# Reading an antibody interface with excisionase

How does an antibody grip a surface where greasy side chains lie among charged ones? Covering hydrocarbon releases water, but covering a charge is costly unless a polar partner is supplied. This site on a bacterial excisionase presents both, across helices and loops.

Target sequence: MNNTDVPIWEKYTLSIEEASRYFRIGEKKLRKLAEENLDSGWVIVNGNRIQIKRKQFEKIIDTLDEI

Starting antibody Fv: VH: QVQLVQSGAEVKKPGSSVKVSCKASGGTSGNYFISWVRQAPGQGLEWMGWIIAFGGKANYAQKFQGRVIITADESSNTAYMELNSLKSEDTAVYYCAKLNLFLSPSSFRLQIGGSDIWGQGTMVTVSS VL: DIVLTQTPLSLPVSLGDQASISCRSSQSLVYSDGKSLLHWYLQKPGQSPKLLIYKASNRFSGVPDRFSGSGSGTDFTLKISRVEAEDLGVYFCSQSLSMSLITFGAGTKLELK

Here is the predicted structure of the unmutated complex.
């Protein structure tokens, strides 16, 4: 890692890989969740990449008992 | 358990705006979705939009897009609904309600299971 | 738009009667998990709506077992096995198939004969 990297817990958007580590959800499952809920306000499509709005997805996780 | 307490009744003139508040109290704070629904006198229920109570992005019914602003203030546990360019047809009781959110295990889609907690309603009267 | 049509609009009853209220959707409300995203509310005079049944057939916590919901797809029924005075009011069905589009039926007024 280089010295200029923003820590995952400080990023506004996370890649699927970063969000997988932060939320402890498998990458395949997290990608599926994102792809199925593009209209829920926590997913950004950035070109060919799916990114997760960290704070928004925290709020979604807080409302769920199971994932 | 959580209660939703709304601001008091308002009388407004056509062309003005109204901002109704909805404060969550009486339980532990949590992240949940707040929906806004209105009911004209003697009429049915009409959904306006929703927001996560702690400052998430609002989602609006197409009918109200551009006229309604739904916001939330985390520090006060309060959601707001502002309706602009009021017309006499906007005379109604405005309710806030908590949406039950759940995840479908087979499809991975977030689903709404109805609204289990409702505010007491706020009468907004628009008259010249 | 998904239109919900309730019948009847007014249902006069005597206490102790069985009551049945219908809700028909212009589109299927079946989600990919086989469940229908159709909900029932009761609004008593001067009060806010209260949730009775969610996802077609599930009674919400604290709702008496005299209330039952049935149906799937486009046709749904709410039944009250023995009407009590506290059951009087207006019943609404509602659908939440999409998070961006929630609609309600026009309501059925349950009232004494």
């Amino acid at each position: 890692m280089n010295n200029t990297d923003v820590p995952i817990w400080e990023k506004y958007t996370l890649s699927i890989e970063e969000a997988s580590r932060y939320f402890r959800i498998g990458e395949k499952k997290l990608r599926k969740l994102a792809e199925e809920n593009l209209d829920s306000g926590w997913v950004i499509v950035n070109g060919n990449r799916i990114q997760i709005k960290r704070k928004q997805f925290e709020k979604i996780i807080d409302t769920l008992d199971e994932i | 358990q959580v209660q939703l307490v709304q601001s008091g009744a308002e009388v407004k003139k056509p062309g003005s705006s109204v901002k109704v508040s909805c404060k969550a109290s009486g339980g532990t704070s949590g992240n949940y979705f707040i929906s806004w629904v209105r009911q004209a006198p003697g009429q049915g229920l009409e959904w306006m939009g929703w927001i996560i109570a702690f400052g998430g992005k609002a989602n609006y019914a197409q009918k109200f897009q551009g006229r309604v602003i739904i916001t939330a203030d985390e520090s006060s546990n309060t959601a707001y609904m502002e309706l602009n360019s009021l017309k006499s047809e906007d005379t109604a009781v405005y309710y806030c309600a908590k949406l039950n959110l759940f995840l479908s295990p087979s499809s991975f889609r977030l689903q709404i299971g109805g609204s289990d907690i409702w505010g007491q309603g706020t009468m907004v009267t628009v008259s010249s | 738009d998904i239109v919900l049509t309730q019948t009847p609009l007014s249902l006069p009853v005597s206490l102790g009667d069985q009551a049945s209220i219908s809700c028909r959707s212009s589109q299927s409300l079946v989600y990919s998990d086989g469940k229908s995203l159709l909900h029932w509310y009761l609004q008593k005079p001067g009060q806010s709506p209260k949730l009775l049944i969610y996802k077609a057939s599930n009674r919400f916590s604290g709702v008496p077992d005299r209330f039952s919901g049935s149906g799937s797809g486009t046709d749904f029924t709410l039944k009250i096995s023995r009407v009590e005075a506290e059951d009087l009011g207006v019943y609404f069905c509602s659908q939440s198939l999409s998070m961006s589009l929630i609609t309600f039926g026009a309501g059925t007024k349950l009232e004494l004969k």

Every structure and outcome here is a computed prediction, judged at the interface, and none is a measurement. Numbering runs sequentially along each chain. Antibody residues are labelled heavy or light; unlabelled residues belong to the target. Each variant is compared with the template, the best design so far.

## Variant 1

Q: How would you describe the impact of heavy Asn31→Leu, Phe54→Trp and Arg109→Gln on binding?

A: Negative, by prediction. In the template, heavy Asn31 rests against Asp62, heavy Phe54 makes a backbone hydrogen bond to Lys59, and heavy Arg109 forms a salt bridge with Asp39. Neutral glutamine cannot keep that bridge, but the variant's placement is uncertain and blame cannot be divided.

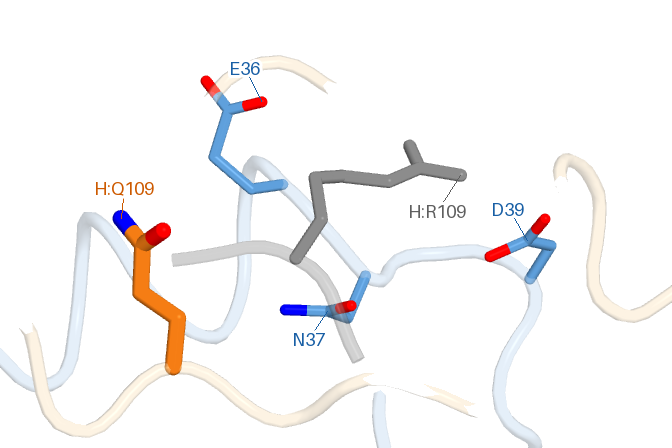
Heavy Arg109→Gln near Glu36, Asn37 and Asp39, overlaid on the template's pose, with the old side chain gray, the new orange and the target blue. These views use one predicted model apiece and draw its polar contacts as dashes; the text counts only contacts that most of the models share.

## Variant 2

Q: Is heavy Gly55→Tyr, Leu101→Thr and Phe108→Glu an upgrade or a downgrade?

A: A predicted downgrade, with no reliable pose. Heavy Gly55 and Leu101 only graze the target, while heavy Phe108 in CDR-H3 lies across Lys29, Lys32, Leu33 and Glu36. Glutamate might suit the lysines, but could sit badly beside Leu33 and Glu36.

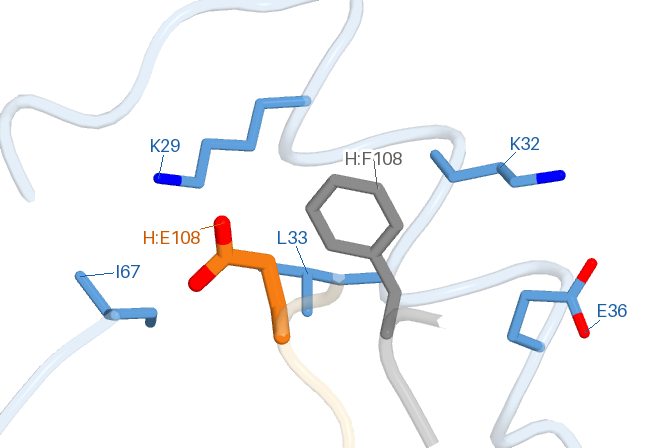
Heavy Phe108→Glu, overlaid on the template's pose, near Lys29, Lys32, Leu33 and Glu36.

## Variant 3

Q: Does heavy Leu110→Phe make a better binder?

A: No, it is modelled as worse. Heavy Leu110 nestles against Ile60 and Leu64, its backbone hydrogen-bonded to Asn37. The ring may fit poorly in this template, though its position is too uncertain to tell.

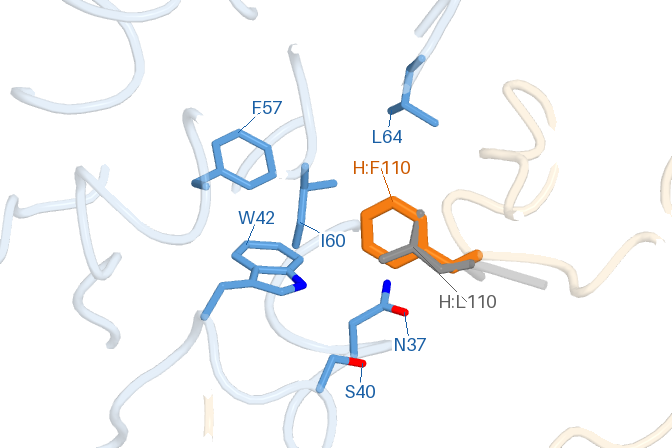
Heavy Leu110→Phe among Asn37, Trp42, Ile60 and Leu64.

## Variant 4

Q: Would swapping the template for heavy Arg109→Leu improve our hit?

A: No, expect a setback. Leucine can replace neither the salt bridge to Asp39 nor the hydrogen bond to Glu36's backbone. That is a plausible cause, although the new pose is unresolved.

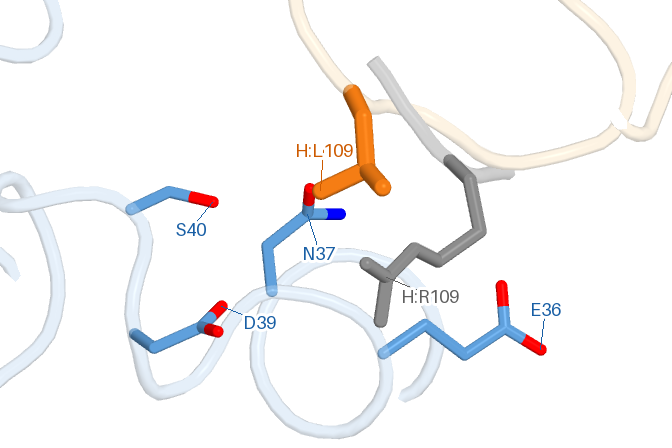
Heavy Arg109→Leu beside Glu36 and Asp39.

## Variant 5

Q: Consider heavy Arg109→Tyr. Does it raise, lower or preserve binding?

A: Lowers it, in the model, again leaving the pose in doubt. Tyrosine can donate a hydrogen bond but has no positive charge, which this acidic patch seems to prefer.

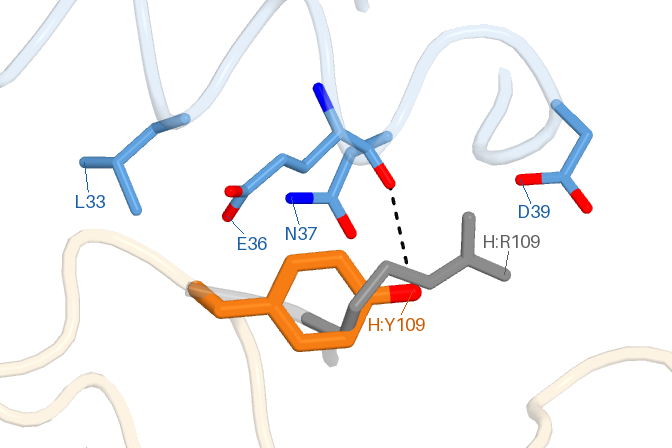
Heavy Arg109→Tyr near Glu36, Asn37 and Asp39.

## Variant 6

Q: Do heavy Gly55→Ser, Leu103→Ile and Phe108→Leu favour binding or disfavour it?

A: They are predicted to favour it, and become the template. Heavy Leu108 keeps Lys29, Lys32 and Leu33 but releases Glu36; heavy Ile103 keeps Leu33 and Leu64 but releases Ile67; heavy Ser55 brushes Gly41.

The antibody shifts, bringing heavy Phe54 against Gly41, Gln56 and Ile60. That new packing may outweigh losing heavy Arg109's bridge to Asp39 and heavy Leu110's contact with Leu64.

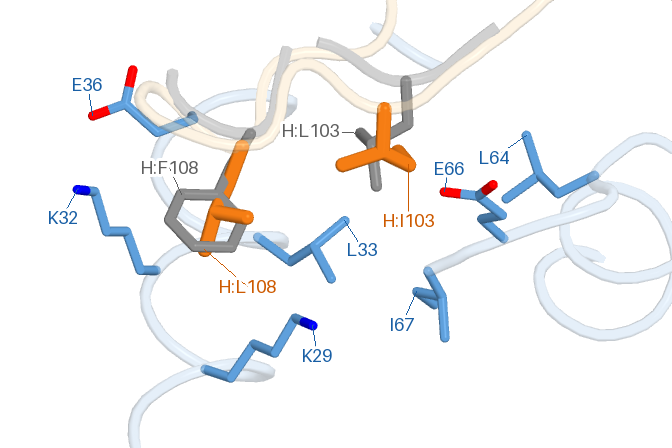
Heavy Phe108→Leu and Leu103→Ile near Lys29, Lys32, Leu33, Leu64 and Ile67.

## Variant 7

Q: What impact do heavy Tyr32→Ile, Phe54→Tyr and Phe102→Val have on binding?

A: Strongly negative, the prediction says. Heavy Tyr32 leans on Lys59, heavy Phe102 skims Leu64, and heavy Phe54 is surrounded by Gly41, Gln56, Lys59 and Ile60. An added hydroxyl might crowd that spot, but no dependable pose confirms it.

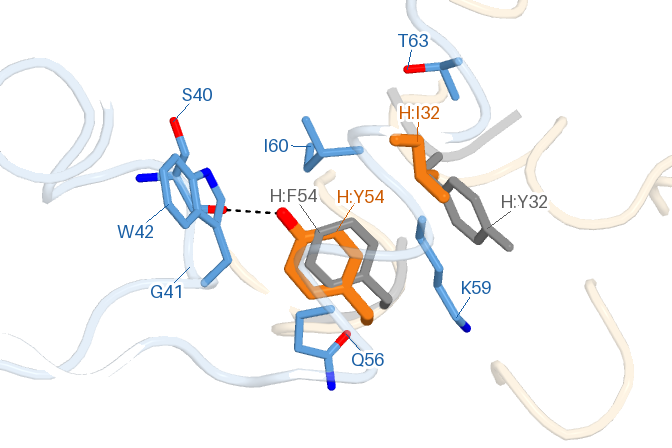
Heavy Phe54→Tyr and Tyr32→Ile near Gly41, Gln56, Lys59 and Ile60.

## Variant 8

Q: Is heavy Leu110→Trp an upgrade or a downgrade?

A: A steep computed downgrade. The leucine touches Asn37 and Ile60, and tryptophan's fused rings may be too bulky there. The variant cannot be placed with confidence.

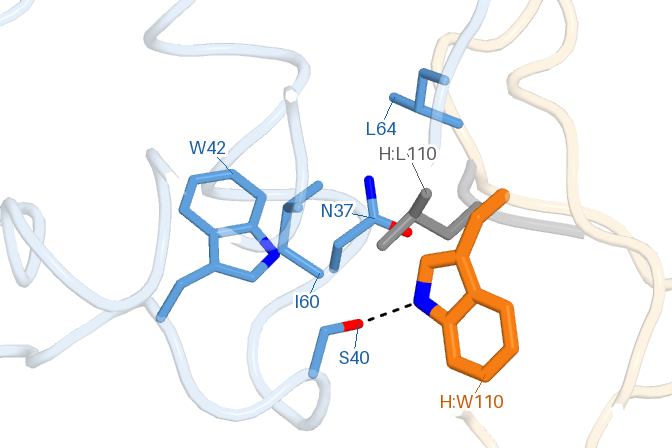
Heavy Leu110→Trp among Asn37, Trp42, Ile60 and Leu64.

## Variant 9

Q: Do heavy Tyr32→Val, Phe54→Thr and Leu110→Phe make a better binder?

A: Yes, by prediction, and they are carried forward. Heavy Phe110 keeps leucine's contacts and also reaches Ser40 and Trp42. Heavy Thr54 trades much of the ring's packing for a hydrogen bond to Ser40's backbone, and heavy Val32 touches Ile60 as well as Lys59. Heavy Leu101 gains Leu64 and heavy Glu74 bonds to Gln56, while heavy Lys57 loses its bond to Asp39's backbone.

Heavy Leu110→Phe fared worse in variant 3, so its surroundings probably matter.

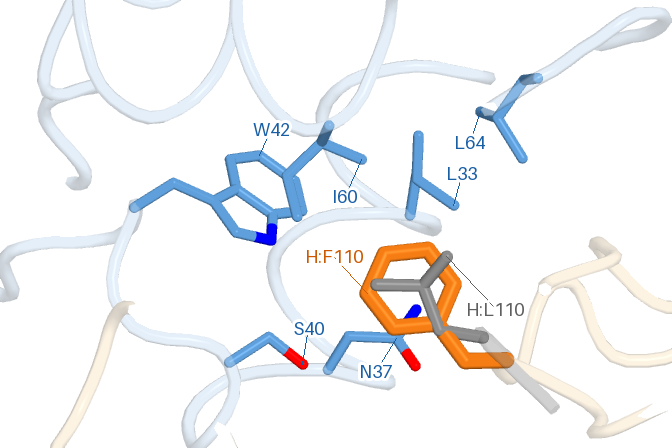
Heavy Leu110→Phe with Asn37, Ser40, Trp42 and Ile60.

## Variant 10

Q: Would swapping the template for heavy Ile52→Met improve our hit?

A: Yes, a modelled improvement, and we keep it. Both side chains in this CDR-H2 position touch Ser40. Heavy Thr54 gains a backbone hydrogen bond to Gln56 and leaves Gly41, while heavy Glu74 loses Gln56. Flexible, unbranched methionine may let the loop settle differently.

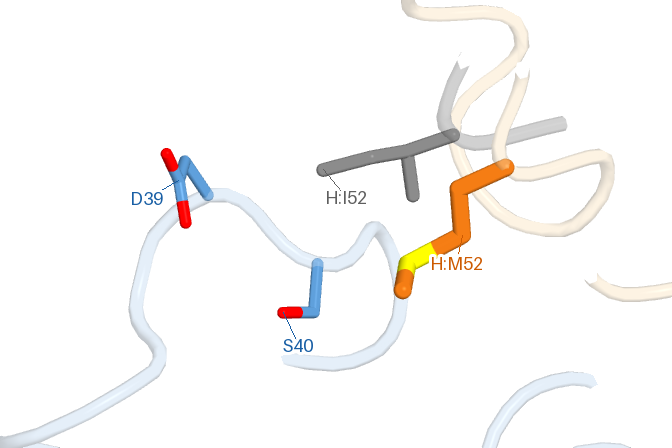
Heavy Ile52→Met beside Asp39 and Ser40.

## Variant 11

Q: Consider heavy Leu101→Met and Leu108→Gly. Do they raise, lower or preserve binding?

A: They sharply lower predicted binding, and the pose becomes uncertain. Heavy Leu101 covers Ile60 and Leu64, and heavy Leu108 covers Lys29, Lys32 and Leu33. Glycine removes the latter side chain and may loosen the loop, though methionine could share responsibility.

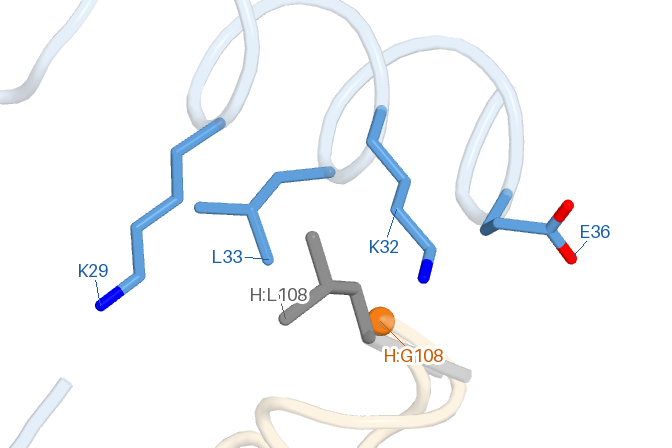
Heavy Leu108→Gly near Lys29, Lys32 and Leu33.

## Variant 12

Q: Do heavy Met52→Arg and Phe110→Val favour binding or disfavour it?

A: They strongly disfavour it, in a model with no settled pose. Valine probably cannot span Asn37, Ser40, Trp42 and Ile60 as the ring does, and arginine brings charge to a neutral contact with Ser40. Either could matter.

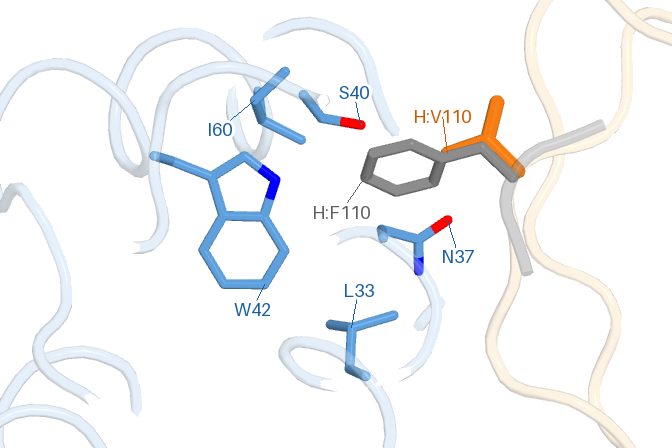
Heavy Phe110→Val, overlaid on the template's pose, near Asn37, Ser40, Trp42 and Ile60.

## Variant 13

Q: How would you describe the impact of heavy Thr54→Asp and Lys57→Thr?

A: Very negative, as computed. Heavy Asp54 still touches Gln56 but loses threonine's hydrogen bonds and its packing against Lys59 and Ile60. Heavy Thr57 gives up lysine's salt bridge with Asp39, and CDR-H3 contacts with Lys32 and Glu36 also weaken. Both mutations shift charge negative, which may suit the Asp39 loop poorly.

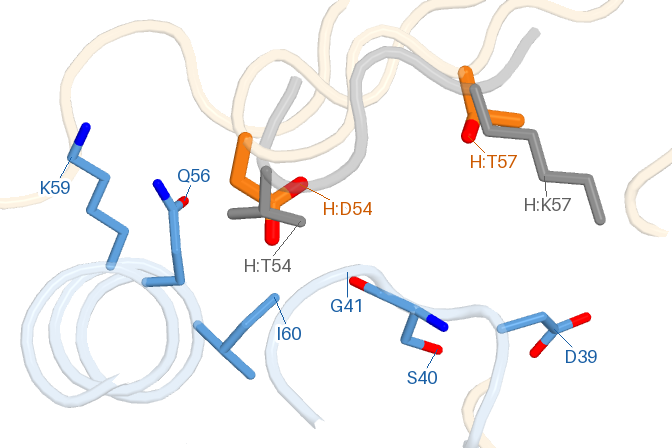
Heavy Thr54→Asp and Lys57→Thr near Asp39, Ser40, Gln56 and Ile60.

## Variant 14

Q: Is heavy Leu101→Asn with Ser106→Asn an upgrade or a downgrade?

A: A large predicted downgrade, with the pose unclear. A polar amide is a poor substitute for leucine against Ile60 and Leu64. Heavy Ser106 bonds to Lys32 through its backbone, which asparagine could retain if the loop holds its shape.

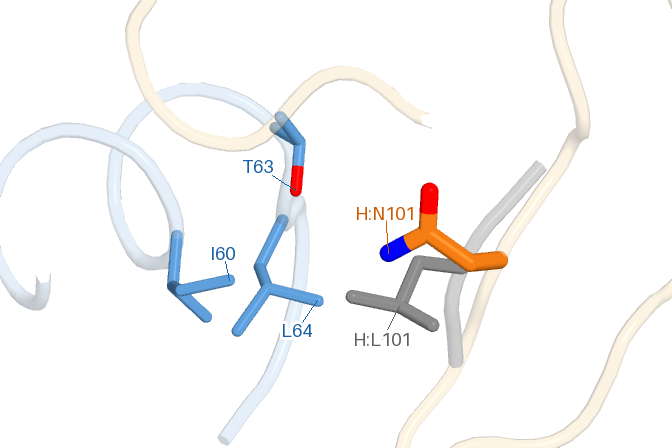
Heavy Leu101→Asn, overlaid on the template's pose, near Ile60, Thr63 and Leu64.

## Variant 15

Q: Do heavy Leu101→Val, Leu108→His and Arg109→Ser make a better binder?

A: No, a much worse one by prediction. Valine shortens the reach toward Ile60 and Leu64, histidine brings polarity toward Leu33, and serine cannot keep arginine's salt bridge, now with Glu36. Without a trustworthy pose, all remain suspects.

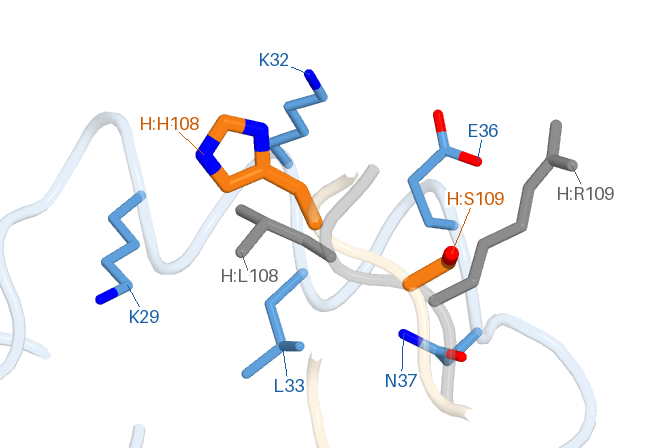
Heavy Leu108→His and Arg109→Ser, overlaid on the template's pose, near Lys32, Leu33 and Glu36.

## Variant 16

Q: Would swapping the template for heavy Val32→Tyr and Phe110→Leu improve our hit?

A: No, expect a major setback and an uncertain pose. Both restore starting residues: a large ring replaces the valine touching Thr63, and the ring against Ser40 and Trp42 disappears. The surrounding interface has changed, and may no longer suit the original pair.

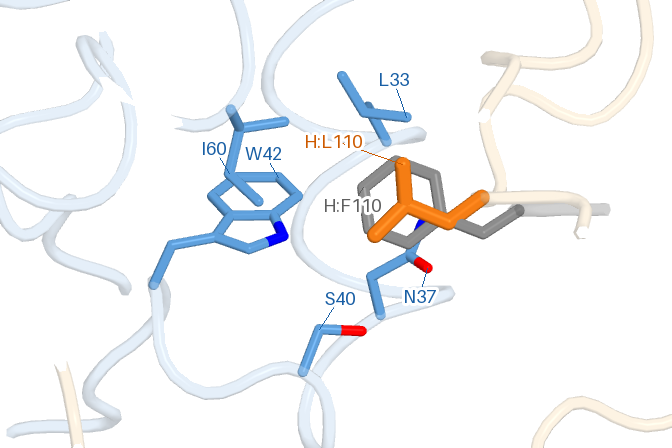
Heavy Phe110→Leu among Asn37, Ser40, Trp42 and Ile60.

## Variant 17

Q: Consider heavy Ser29→Leu. Does it raise, lower or preserve binding?

A: Lowers it greatly, in the model. This CDR-H1 serine touches Asp62, whereas leucine finds no lasting partner. Heavy Val32 leaves Thr63, and heavy Met52 and Thr54 leave Ser40. New contacts elsewhere with Thr63, Ile60 and Asp39 apparently do not compensate. A small polar residue seems to suit this acidic edge.

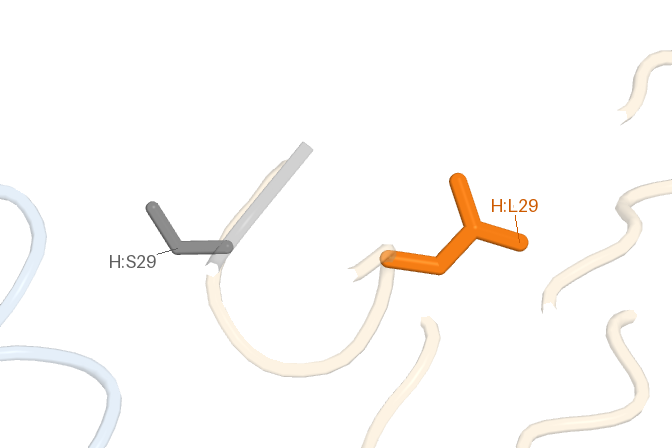
Heavy Ser29→Leu, with the template laid onto the new pose and no target residue near enough to draw.

## Variant 18

Q: Do heavy Phe102→Leu and light Ser36→Asn favour binding or disfavour it?

A: They favour predicted binding, and are kept. Heavy Phe102 only skims Leu64, and neither new residue holds a consistent target contact, so the contacts do not explain the gain.

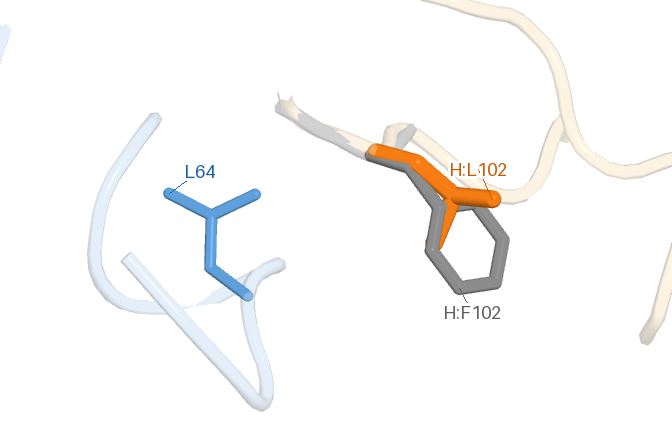
Heavy Phe102→Leu near Leu64.

## What the target wants

Variant 18 is the best design overall, combining the mutations of variants 6, 9, 10 and 18. It is predicted to bind far better than the start, with a confidently modelled interface.

Final sequence: VH: QVQLVQSGAEVKKPGSSVKVSCKASGGTSGNVFISWVRQAPGQGLEWMGWIMATSGKANYAQKFQGRVIITADESSNTAYMELNSLKSEDTAVYYCAKLNLLISPSSLRFQIGGSDIWGQGTMVTVSS VL: DIVLTQTPLSLPVSLGDQASISCRSSQSLVYSDGKNLLHWYLQKPGQSPKLLIYKASNRFSGVPDRFSGSGSGTDFTLKISRVEAEDLGVYFCSQSLSMSLITFGAGTKLELK

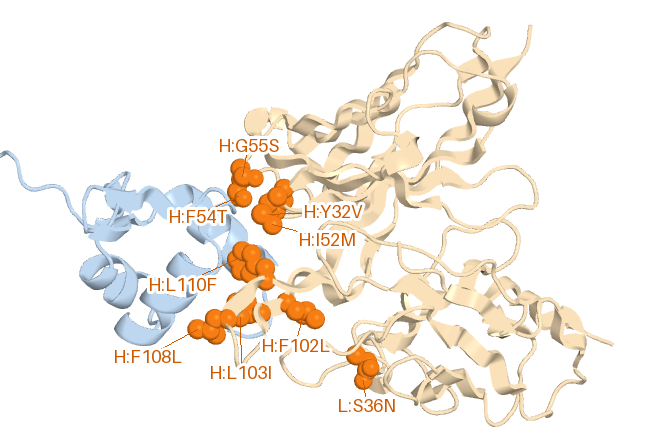
The final complex, with the target pale blue, the antibody pale orange and side chains that differ from the start as orange spheres.

The predictions favour a hydrophobic CDR-H3: heavy Leu101 against Ile60 and Leu64, heavy Ile103 against Leu33, Leu64 and Ile67, and heavy Leu108 across Leu33 and the neighbouring lysines. Heavy Phe110 suits the space by Trp42, though only in the later setting. Backbone hydrogen bonds to Lys32 and Asn37 anchor this loop.

Around that core, they favour complementary charges, with heavy Arg109 at Glu36 and framework heavy Glu74 at Lys59. Heavy Thr54 supplies hydrogen bonds to Ser40 and Gln56, heavy Met52 touches Ser40, and small heavy Ser29 and Val32 fit by Asp62 and Thr63.

Single mutations argue against leucine or tyrosine at heavy 109, tryptophan at heavy 110 and leucine at heavy 29. Combined mutations suggest, less firmly, avoiding polar or very small residues at heavy 101 and 108, shrinking heavy Phe110, and making CDR-H2 more negative.